# Side-chain swaps in a minibinder against ROR-alpha

The site considered here, on the ligand-binding domain of the human nuclear receptor ROR-alpha, posed a problem of mixed chemistry. Leucine, isoleucine and valine lay beside lysine, glutamate and glutamine, so a binder had to cover nonpolar surface without leaving nearby polar groups short of partners. All structures and changes in binding described below were predicted by computation, and none was measured.

Target sequence: ELEHLAQNISKSHLETCQYLREELQQITWQTFLQEEIENYQNKQREVMWQLCAIKITEAIQYVVEFAKRIDGFMELCQNDQIVLLKAGSLEVVFIRMCRAFDSQNNTVYFDGKYASPDVFKSLGCEDFISFVFEFGKSLCSMHLTEDEIALFSAFVLMSADRSWLQEKVKIEKLQQKIQLALQHVLQKNHREDGILTKLICKVSTLRALCGRHTEKLMAFKAIYPDIVRLHFPPLYKEL

Starting minibinder, 64 residues: MNLSPENLAEYEARSRALSDADLDRMFGIAIAGDDREEINRQIEEAYREFEVDEARLRDEMERR

A model of the two together, with the target as the first chain:
Amino acid sequence: ELEHLAQNISKSHLETCQYLREELQQITWQTFLQEEIENYQNKQREVMWQLCAIKITEAIQYVVEFAKRIDGFMELCQNDQIVLLKAGSLEVVFIRMCRAFDSQNNTVYFDGKYASPDVFKSLGCEDFISFVFEFGKSLCSMHLTEDEIALFSAFVLMSADRSWLQEKVKIEKLQQKIQLALQHVLQKNHREDGILTKLICKVSTLRALCGRHTEKLMAFKAIYPDIVRLHFPPLYKEL
Amino acid sequence: MNLSPENLAEYEARSRALSDADLDRMFGIAIAGDDREEINRQIEEAYREFEVDEARLRDEMERR
């Protein structure tokens, strides 16, 4: 039962990743030239925000497909499916980012190549970008396998503490099974004692990261409301 | 316009209330859609809109 759930979540993850991990790792040398970095830095703030909004929306759509393939998710009422994805999809995007992060060079795969924080300067969110890169480095240092990333993503997504859930007990039981499956996989992979606790502790950092994103998006919307209303993808502009 | 902390908090609350129904509907559509065709269509549409918006901004800057 736990092994079946672990295999289902791992398969769901592999089928819905934007990129294969092997492909991402083979191209870490493809970084932006200084001229290209300057082009990103010279973009108008609203243009750079629009590009990043599209990239995040693309990633969120893959997380929706991941959730749909997890045993138990589609059996939840529609209200709860929506609540879980509204609250957790960006958190899973940030978890999945570690697959595309090169900690040696402090770069993340973005728009076709590996980008340093300098690429994102025109957003005007240097503190948030630093937080994103620090989280990516932190998660990369744990050297998670694809199975472990998949199960941690599902654990985070199936959080019963979201406001407005109608079937909290059902979601709680599902998350407990996912946690046991994650522990089983970590043991099978011979991970060090305490690694499950370290992963669960990352949830508070994820929520802080997503809260900071919300603050930056709201500040941007206050300055450029027409840009957001007319030009941001629907799944992103209200996060 | 410069938003005070109090005004920003009030703006955020009002904006969130007006937009929650739209976001609920958008996630409902995403959950119901075909997993590959819907993803590809939305992505292609968003990039096409981006290219149009970037071209418009470039033209406006050239008129200066």

In the starting model, the binder's first helix laid L23, F27, A30 and I31 against the target, while its second helix reached target V47, L51 and I54. Each trial applied its swaps to the baseline, meaning the best design up to that point.

## The two helices and their contact faces

Trial 1 swapped N to D at position 7, M to Q at position 26 and F to H at position 50, and there was reason to expect neither stronger nor weaker binding. Position 7 had no stable contact, and binder Q26 lay against target P234 and L235 as methionine had. Binder H50 kept the ring's contacts with target V47, Q50 and L51, adding I54 and a hydrogen bond to Q50. The swaps were not kept.

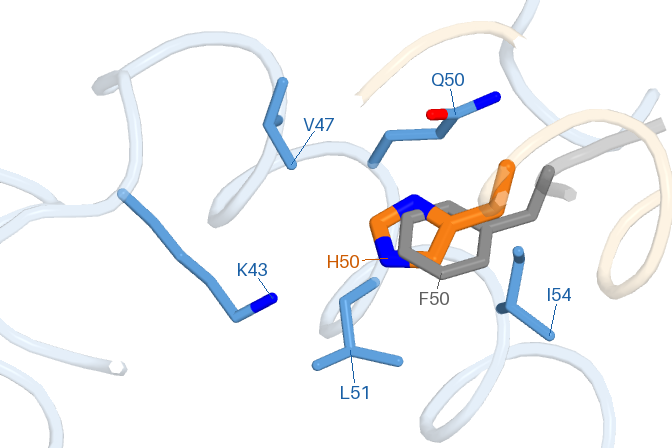
F to H at position 50, with the old side chain in gray, the new in orange and target K43, V47, Q50, L51 and I54 in blue. Here and below, any dashes link polar atoms that lie close in one sampled model; the text follows the consensus of the predictions, so the two can differ.

With M to Q at position 26 and G to A at position 28, the binder of trial 2 was predicted to hold the target slightly more firmly. Binder Q26 again met target P234 and L235, while A28 grazed target Q78 as well as I82, and binder F27 reached target L239. Alanine's greater helix propensity may have helped. Both swaps entered the baseline.

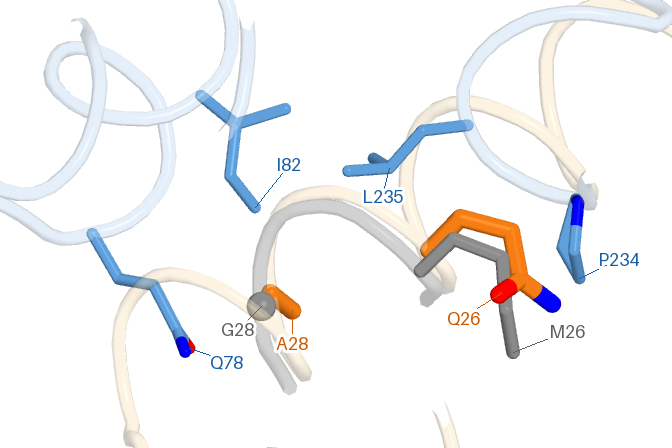
M to Q at position 26 and G to A at position 28, with target Q78, I82, P234 and L235.

After S to A at position 19 and I to S at position 31 in trial 3, affinity was expected to decrease. Binder S19 had hydrogen-bonded to target E238, and I31 had nestled among target M74, Q81, I82 and L85. The variant could not be placed reliably, so the loss of that nonpolar packing was only a plausible cause. The baseline stood.

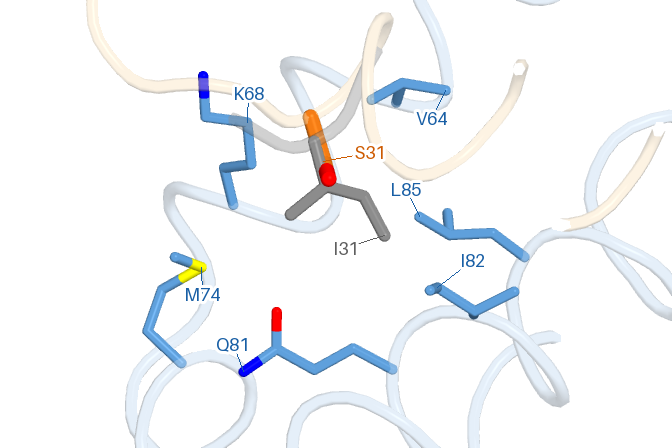
I to S at position 31, with target K68, M74, Q81, I82 and L85.

In trial 4, D to S at position 24 and E to A at position 37 made the modelled binder stick far more tightly. Position 24 traded a salt bridge with target K86 and packing against I82 for a hydrogen bond to K86, while position 37 had no lasting contact. The binder shifted, gaining backbone-mediated hydrogen bonds between its D20 and target K86 and between its Q26 and target L235. This reseating may have mattered more than either side chain. Both swaps were carried forward.

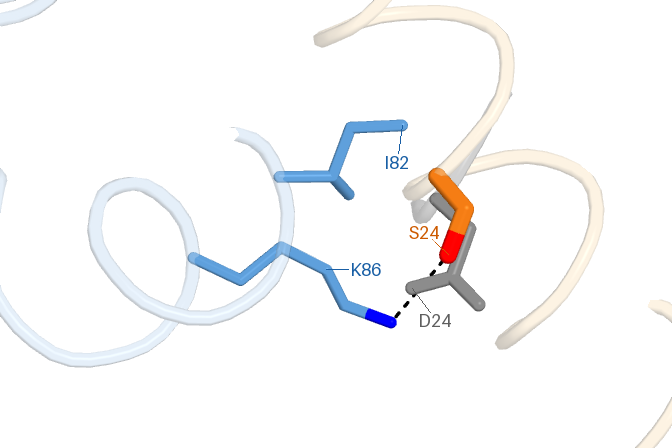
D to S at position 24, with target I82 and K86.

## Around target K86, P234 and L235

Relative to this new baseline, Q to A at position 26 and E to D at position 44 in trial 5 sharply lowered predicted affinity. Binder A26 still touched target P234 and L235 but could not hydrogen-bond to the L235 backbone, and the shorter D44 no longer reached target P234. The binder also moved, losing the bond from its N40 to target Q61. Neither swap could be blamed alone, and both were dropped.

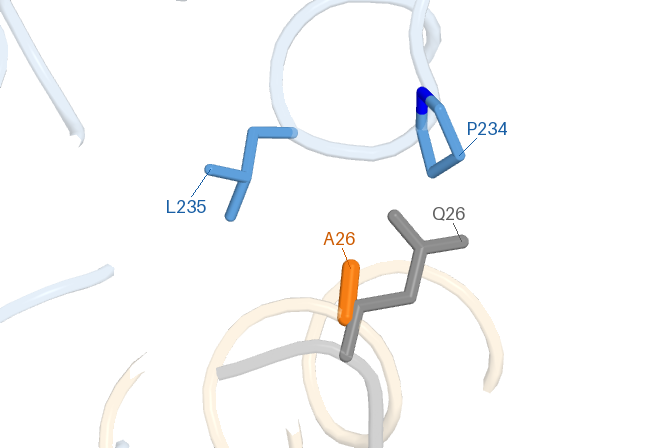
Q to A at position 26, with target P234 and L235.

The swaps of trial 6, S to Y at position 24 and R to I at position 36, greatly decreased computed affinity. Binder Y24 engaged target N79 and I82 in place of K86, while I36 met target E65 in place of Q61 and Y62. The hydrogen bonds made by binder D20 and Q26 also disappeared, suggesting that the disturbance spread along the first helix. Neither swap was retained.

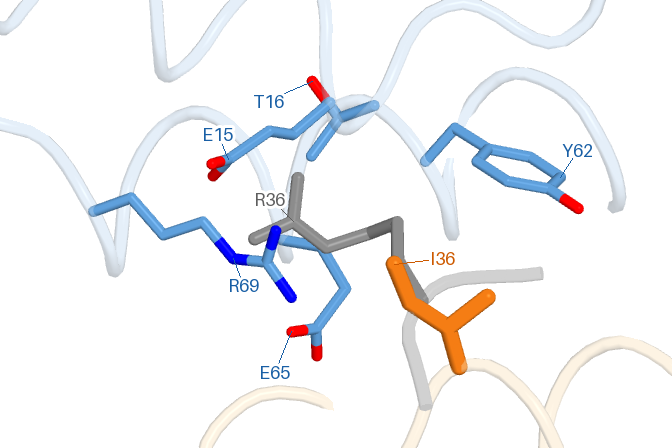
R to I at position 36, with the old binder overlaid on the new pose near target Y62, E65 and R69.

Trial 7 swapped L to S at position 23 and A to I at position 28, giving reason to expect much weaker binding. Binder L23 had rested against target K86 and E238, whereas serine made only a backbone hydrogen bond with K86. Binder I28 touched target I82 as alanine had, but the binder shifted and its S24 let go of target K86. Removing bulk at one position and adding it at another may have unseated the helix. The baseline was unchanged.

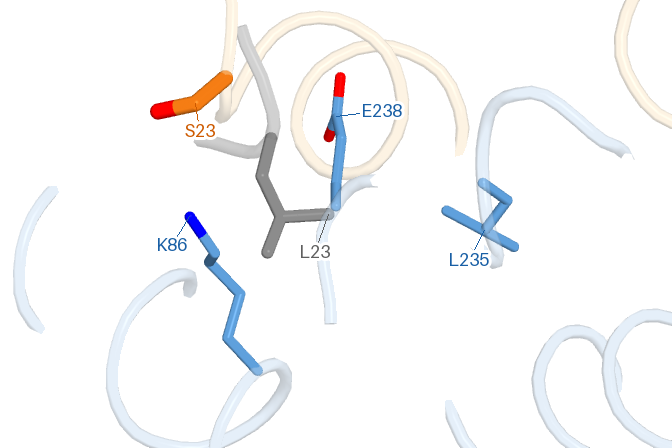
L to S at position 23, with target K86, L235 and E238.

With A to E at position 37 and E to M at position 44, the binder of trial 8 held the target far less firmly in the prediction. Position 37 remained out of contact, and M44 lost the glutamate's packing against target P234. The pose moved, and binder D20, Q26 and G33 lost hydrogen bonds to target K86, L235 and K68, respectively. Local contacts did not explain so broad an effect, and the pair was discarded.

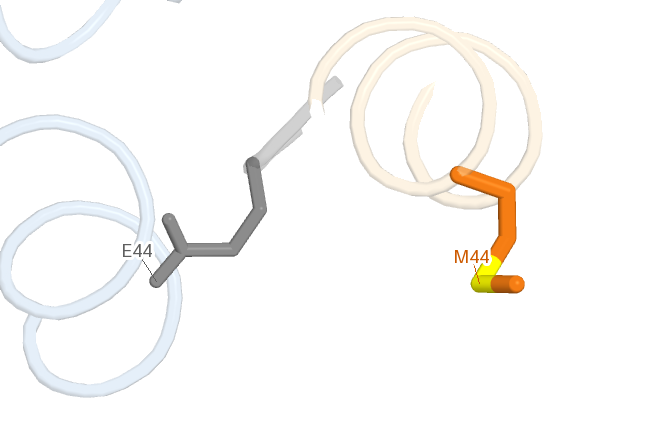
E to M at position 44, with the old binder overlaid on the new pose and no target residue near enough to draw.

## Around target Q61, V64 and K68

Following A to Q at position 30 and I to E at position 43 in trial 9, affinity was predicted to fall steeply. Binder Q30 kept contact with target V64 and added L235. Binder E43 left target P234 for T57 and a hydrogen bond to Q61, which brought it close to the like charge of target E58. Repulsion there, or crowding at position 30, may have outweighed the new contacts. Neither swap was kept.

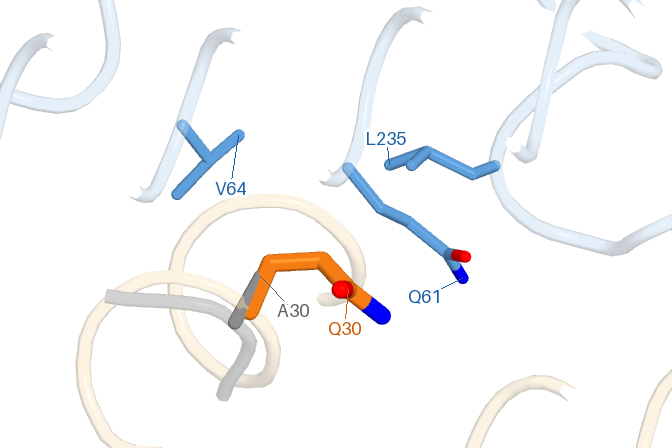
A to Q at position 30, with target Q61, V64 and L235.

In trial 10, I to E at position 31 and I to T at position 43 made the modelled binder stick far less tightly. No dependable pose emerged. Binder I43 had covered target P234, and I31 had occupied the largely nonpolar patch around target M74, I82 and L85, where burying a carboxylate would presumably be costly. Both isoleucines stayed.

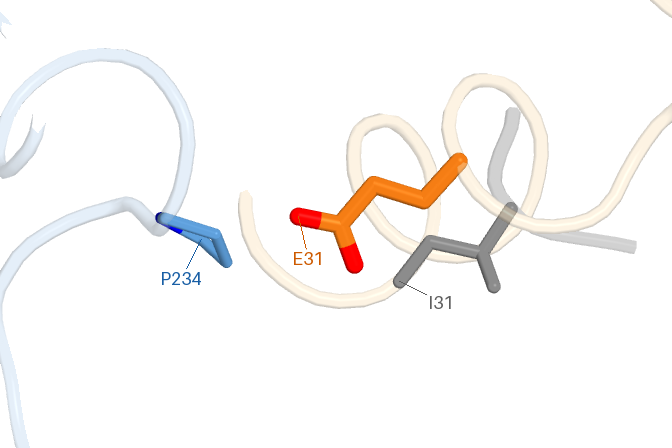
I to E at position 31, with the old binder overlaid on the new pose and target P234 drawn.

Against the baseline, R to Q at position 36 and F to H at position 50 in trial 11 greatly lowered predicted affinity. Binder Q36 hydrogen-bonded to target Y62 but left Q61. Position 50, previously just brushing target E238, now lay against target V47, Q50, L51 and I54. Meanwhile binder Q26 and N40 lost their hydrogen bonds and I43 left target P234, apparently a poor exchange. The swaps were set aside.

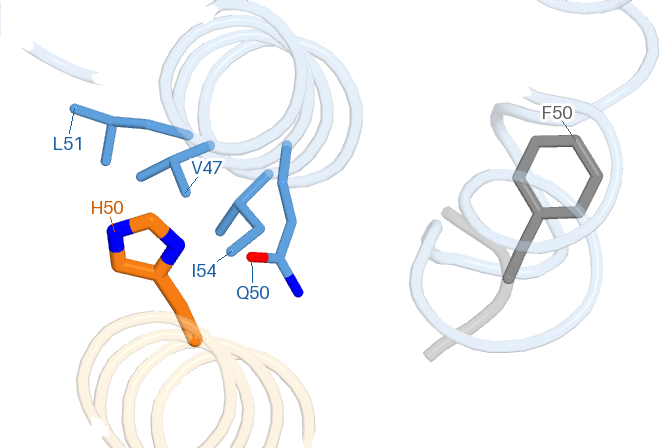
F to H at position 50, with the old binder overlaid on the new pose beside target V47, Q50, L51 and I54.

## Target E238 and the binder's second helix

The swaps of trial 12, D to Q at position 22, F to H at position 50 and E to R at position 62, slightly increased computed affinity. Binder Q22 packed against target E238, where aspartate had made no stable contact. This time H50 only skimmed target E238, and position 62 stayed clear of the target. Binder Q26 gained a hydrogen bond to the backbone of target P234. Removing a negative charge near target E238 may have helped, although no swap was isolated. All three joined the baseline.

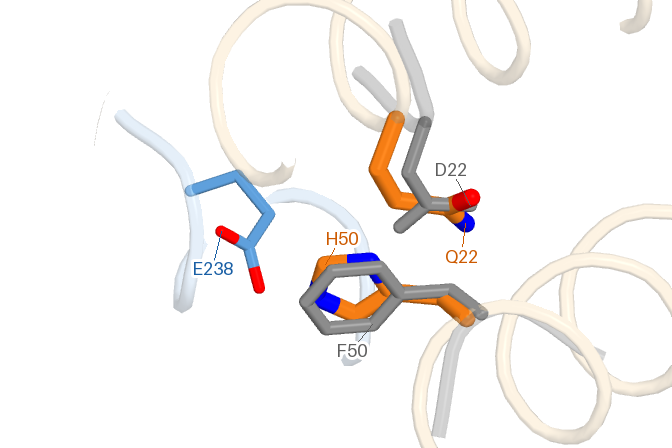
D to Q at position 22 and F to H at position 50, with target E238.

Trial 13 swapped A to E at position 37 and R to E at position 62, and binding was expected to be about as strong as before. Neither position touched the target steadily in either form, although binder R36 gained a salt bridge with target E58. The result suggested that neither A37 nor R62 was essential here. The baseline was retained.

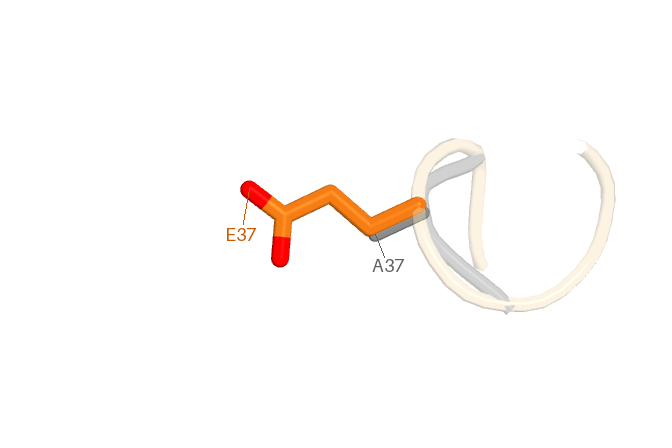
A to E at position 37, with no target residue near enough to draw.

With S to D at position 24 and R to P at position 36, the binder of trial 14 was predicted to hold the target about as firmly. Binder D24 recovered its salt bridge with target K86 and its contact with I82, while P36 gave up target Q61. Proline was perhaps tolerated because it lay near the start of the second helix. Serine at position 24 thus seemed replaceable, but the swaps were not adopted.

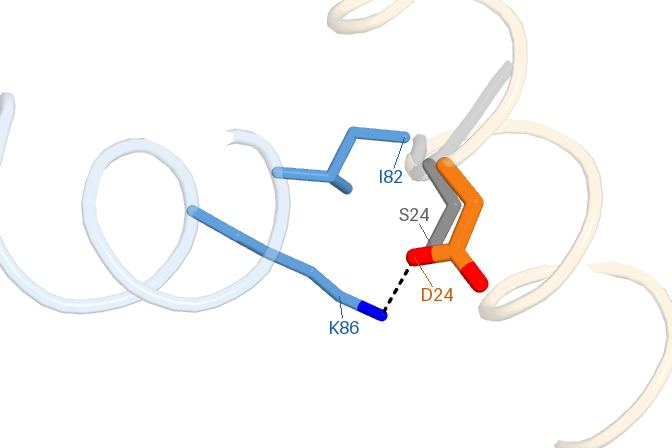
S to D at position 24, with target I82 and K86.

After E to M at position 44, H to F at position 50 and E to Q at position 54 in trial 15, predicted affinity stayed roughly level. Unlike in trial 8, binder M44 preserved the contact with target P234, so methionine's effect appeared to depend on context. Binder F50 leaned on target E238, position 54 had no stable partner, and binder L23 lost target L235 and L239. The baseline stood.

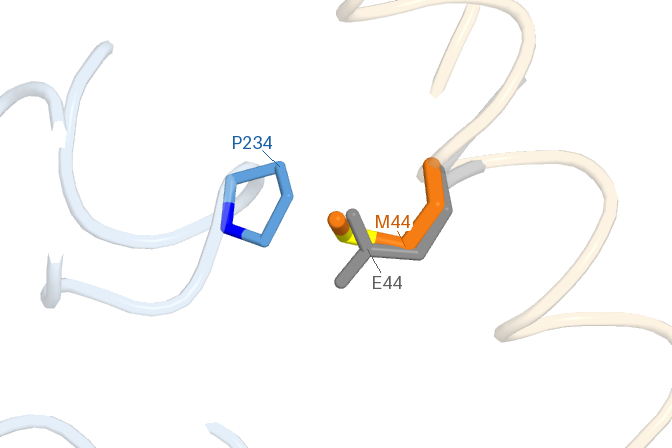
E to M at position 44, with target P234.

## The target-facing side of the first helix

In trial 16, F to M at position 27 and H to R at position 50 left the modelled binder sticking much as before. Binder F27 had spanned target I60, V64, L85, K86, S89 and L235, of which methionine kept only L85 and K86. Binder R50 formed a salt bridge with target E238. That bridge may have offset the lost packing, or methionine may simply have sufficed. Neither swap was carried forward.

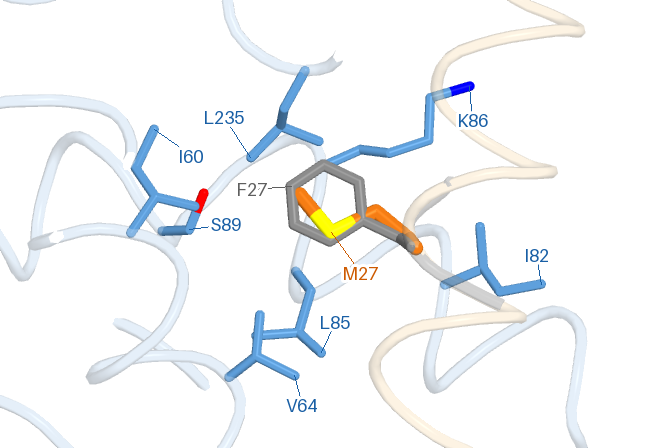
F to M at position 27, with target I60, V64, L85, K86, S89 and L235.

Swapping S to D at position 24 and Q to A at position 26 in trial 17 kept predicted affinity near the baseline. Binder D24 again paired with target K86, while A26 touched target L235 and made neither of glutamine's hydrogen bonds to the target backbone. Set beside trial 5, this suggested that those bonds were dispensable in some settings, possibly with the salt bridge compensating. The baseline did not change.

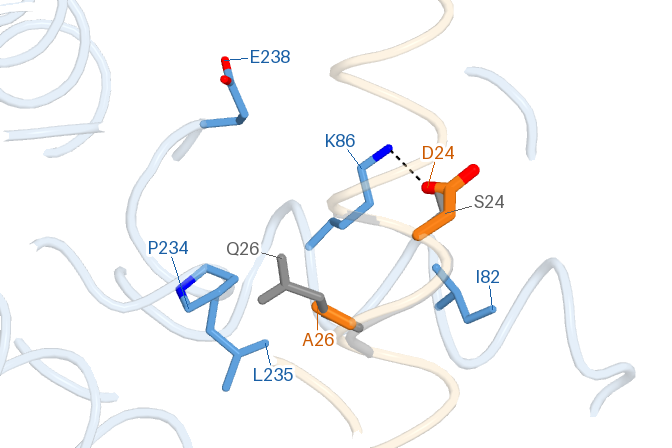
S to D at position 24 and Q to A at position 26, with target I82, K86, P234, L235 and E238.

The swaps of trial 18, Q to L at position 26 and H to R at position 50, decreased computed affinity. Binder L26 covered target P234 and L235 without hydrogen bonds, R50 paired with target E238, and binder E44 left target P234. Because R50 had been tolerated in trial 16, leucine was the likelier cause, perhaps by shielding backbone groups that the smaller alanine would leave open to water. Both swaps were dropped.

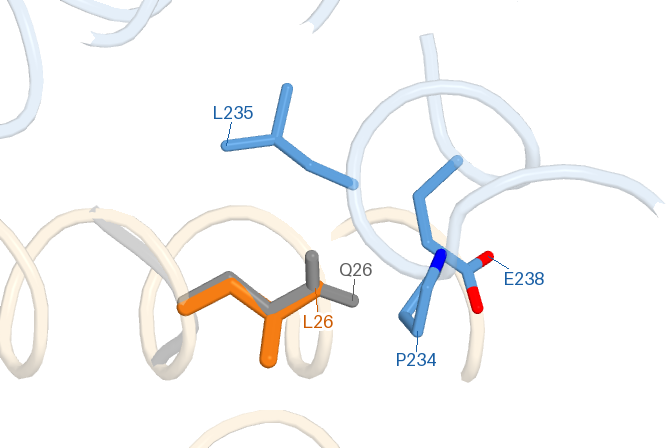
Q to L at position 26, with target P234, L235 and E238.

Trial 19 swapped S to W at position 24 and A to Y at position 30, and there was reason to expect far weaker binding. Binder S24 had hydrogen-bonded to target K86, and A30 had sat against target V64 with its backbone bonded to K68. The large rings may not have fitted, but no trustworthy pose was available to show this. The baseline was kept.

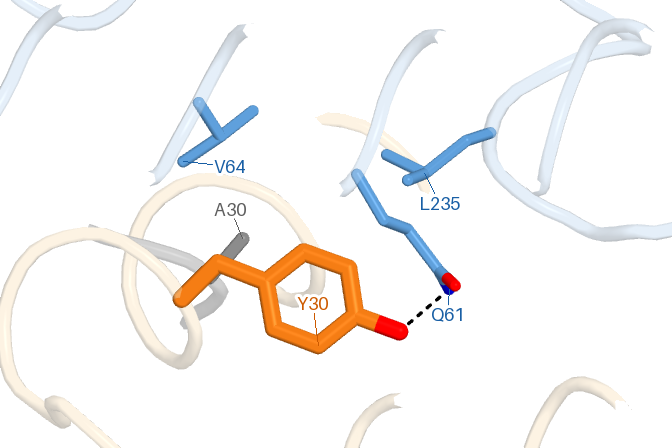
A to Y at position 30, with target Q61, V64 and L235.

## The interface as a whole

The best design was that of trial 12, which had a confidently modelled interface and was predicted to bind far better than the start. It carried D to Q at position 22, D to S at position 24, M to Q at position 26, G to A at position 28, E to A at position 37, F to H at position 50 and E to R at position 62.

Final sequence: MNLSPENLAEYEARSRALSDAQLSRQFAIAIAGDDRAEINRQIEEAYREHEVDEARLRDEMRRR

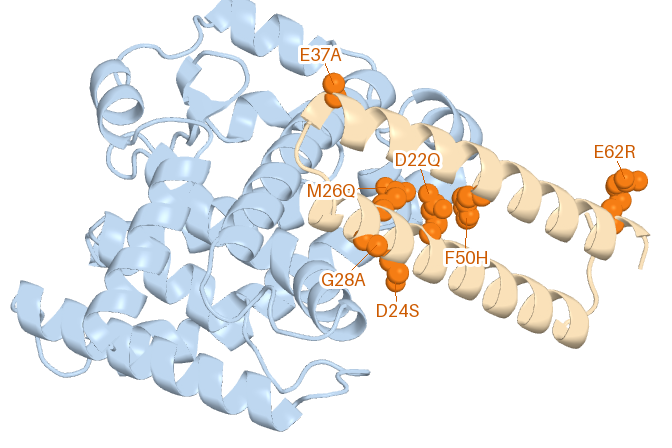
The final complex, with the target in pale blue, the binder in pale orange and side chains that differ from the start as orange spheres.

Because every trial combined swaps, preferences at single positions remained inferences. The predictions favored a nonpolar face on the binder's first helix: leucine at position 23, phenylalanine at 27 (methionine was tolerated alongside R50), and isoleucine at 31 against target M74, I82 and L85, with small alanines at 28 and 30. Beside this face they favored serine or aspartate at 24 to engage target K86, and glutamines at 22 and 26 to meet target E238 and the P234 and L235 backbone, although alanine at 26 was once tolerated. On the second helix, binder I43, E44 and Y47 covered target P234, while positions 37, 50, 54 and 62 accepted alternatives in the final design.

The predictions disfavored designs with polar residues at binder positions 23, 31 or 43, bulky ones at 24, 28 or 30, or leucine at 26. New contacts alone were a poor guide, since several of the designs predicted to bind far more weakly gained them while losing hydrogen bonds between the first helix and target K86 and L235.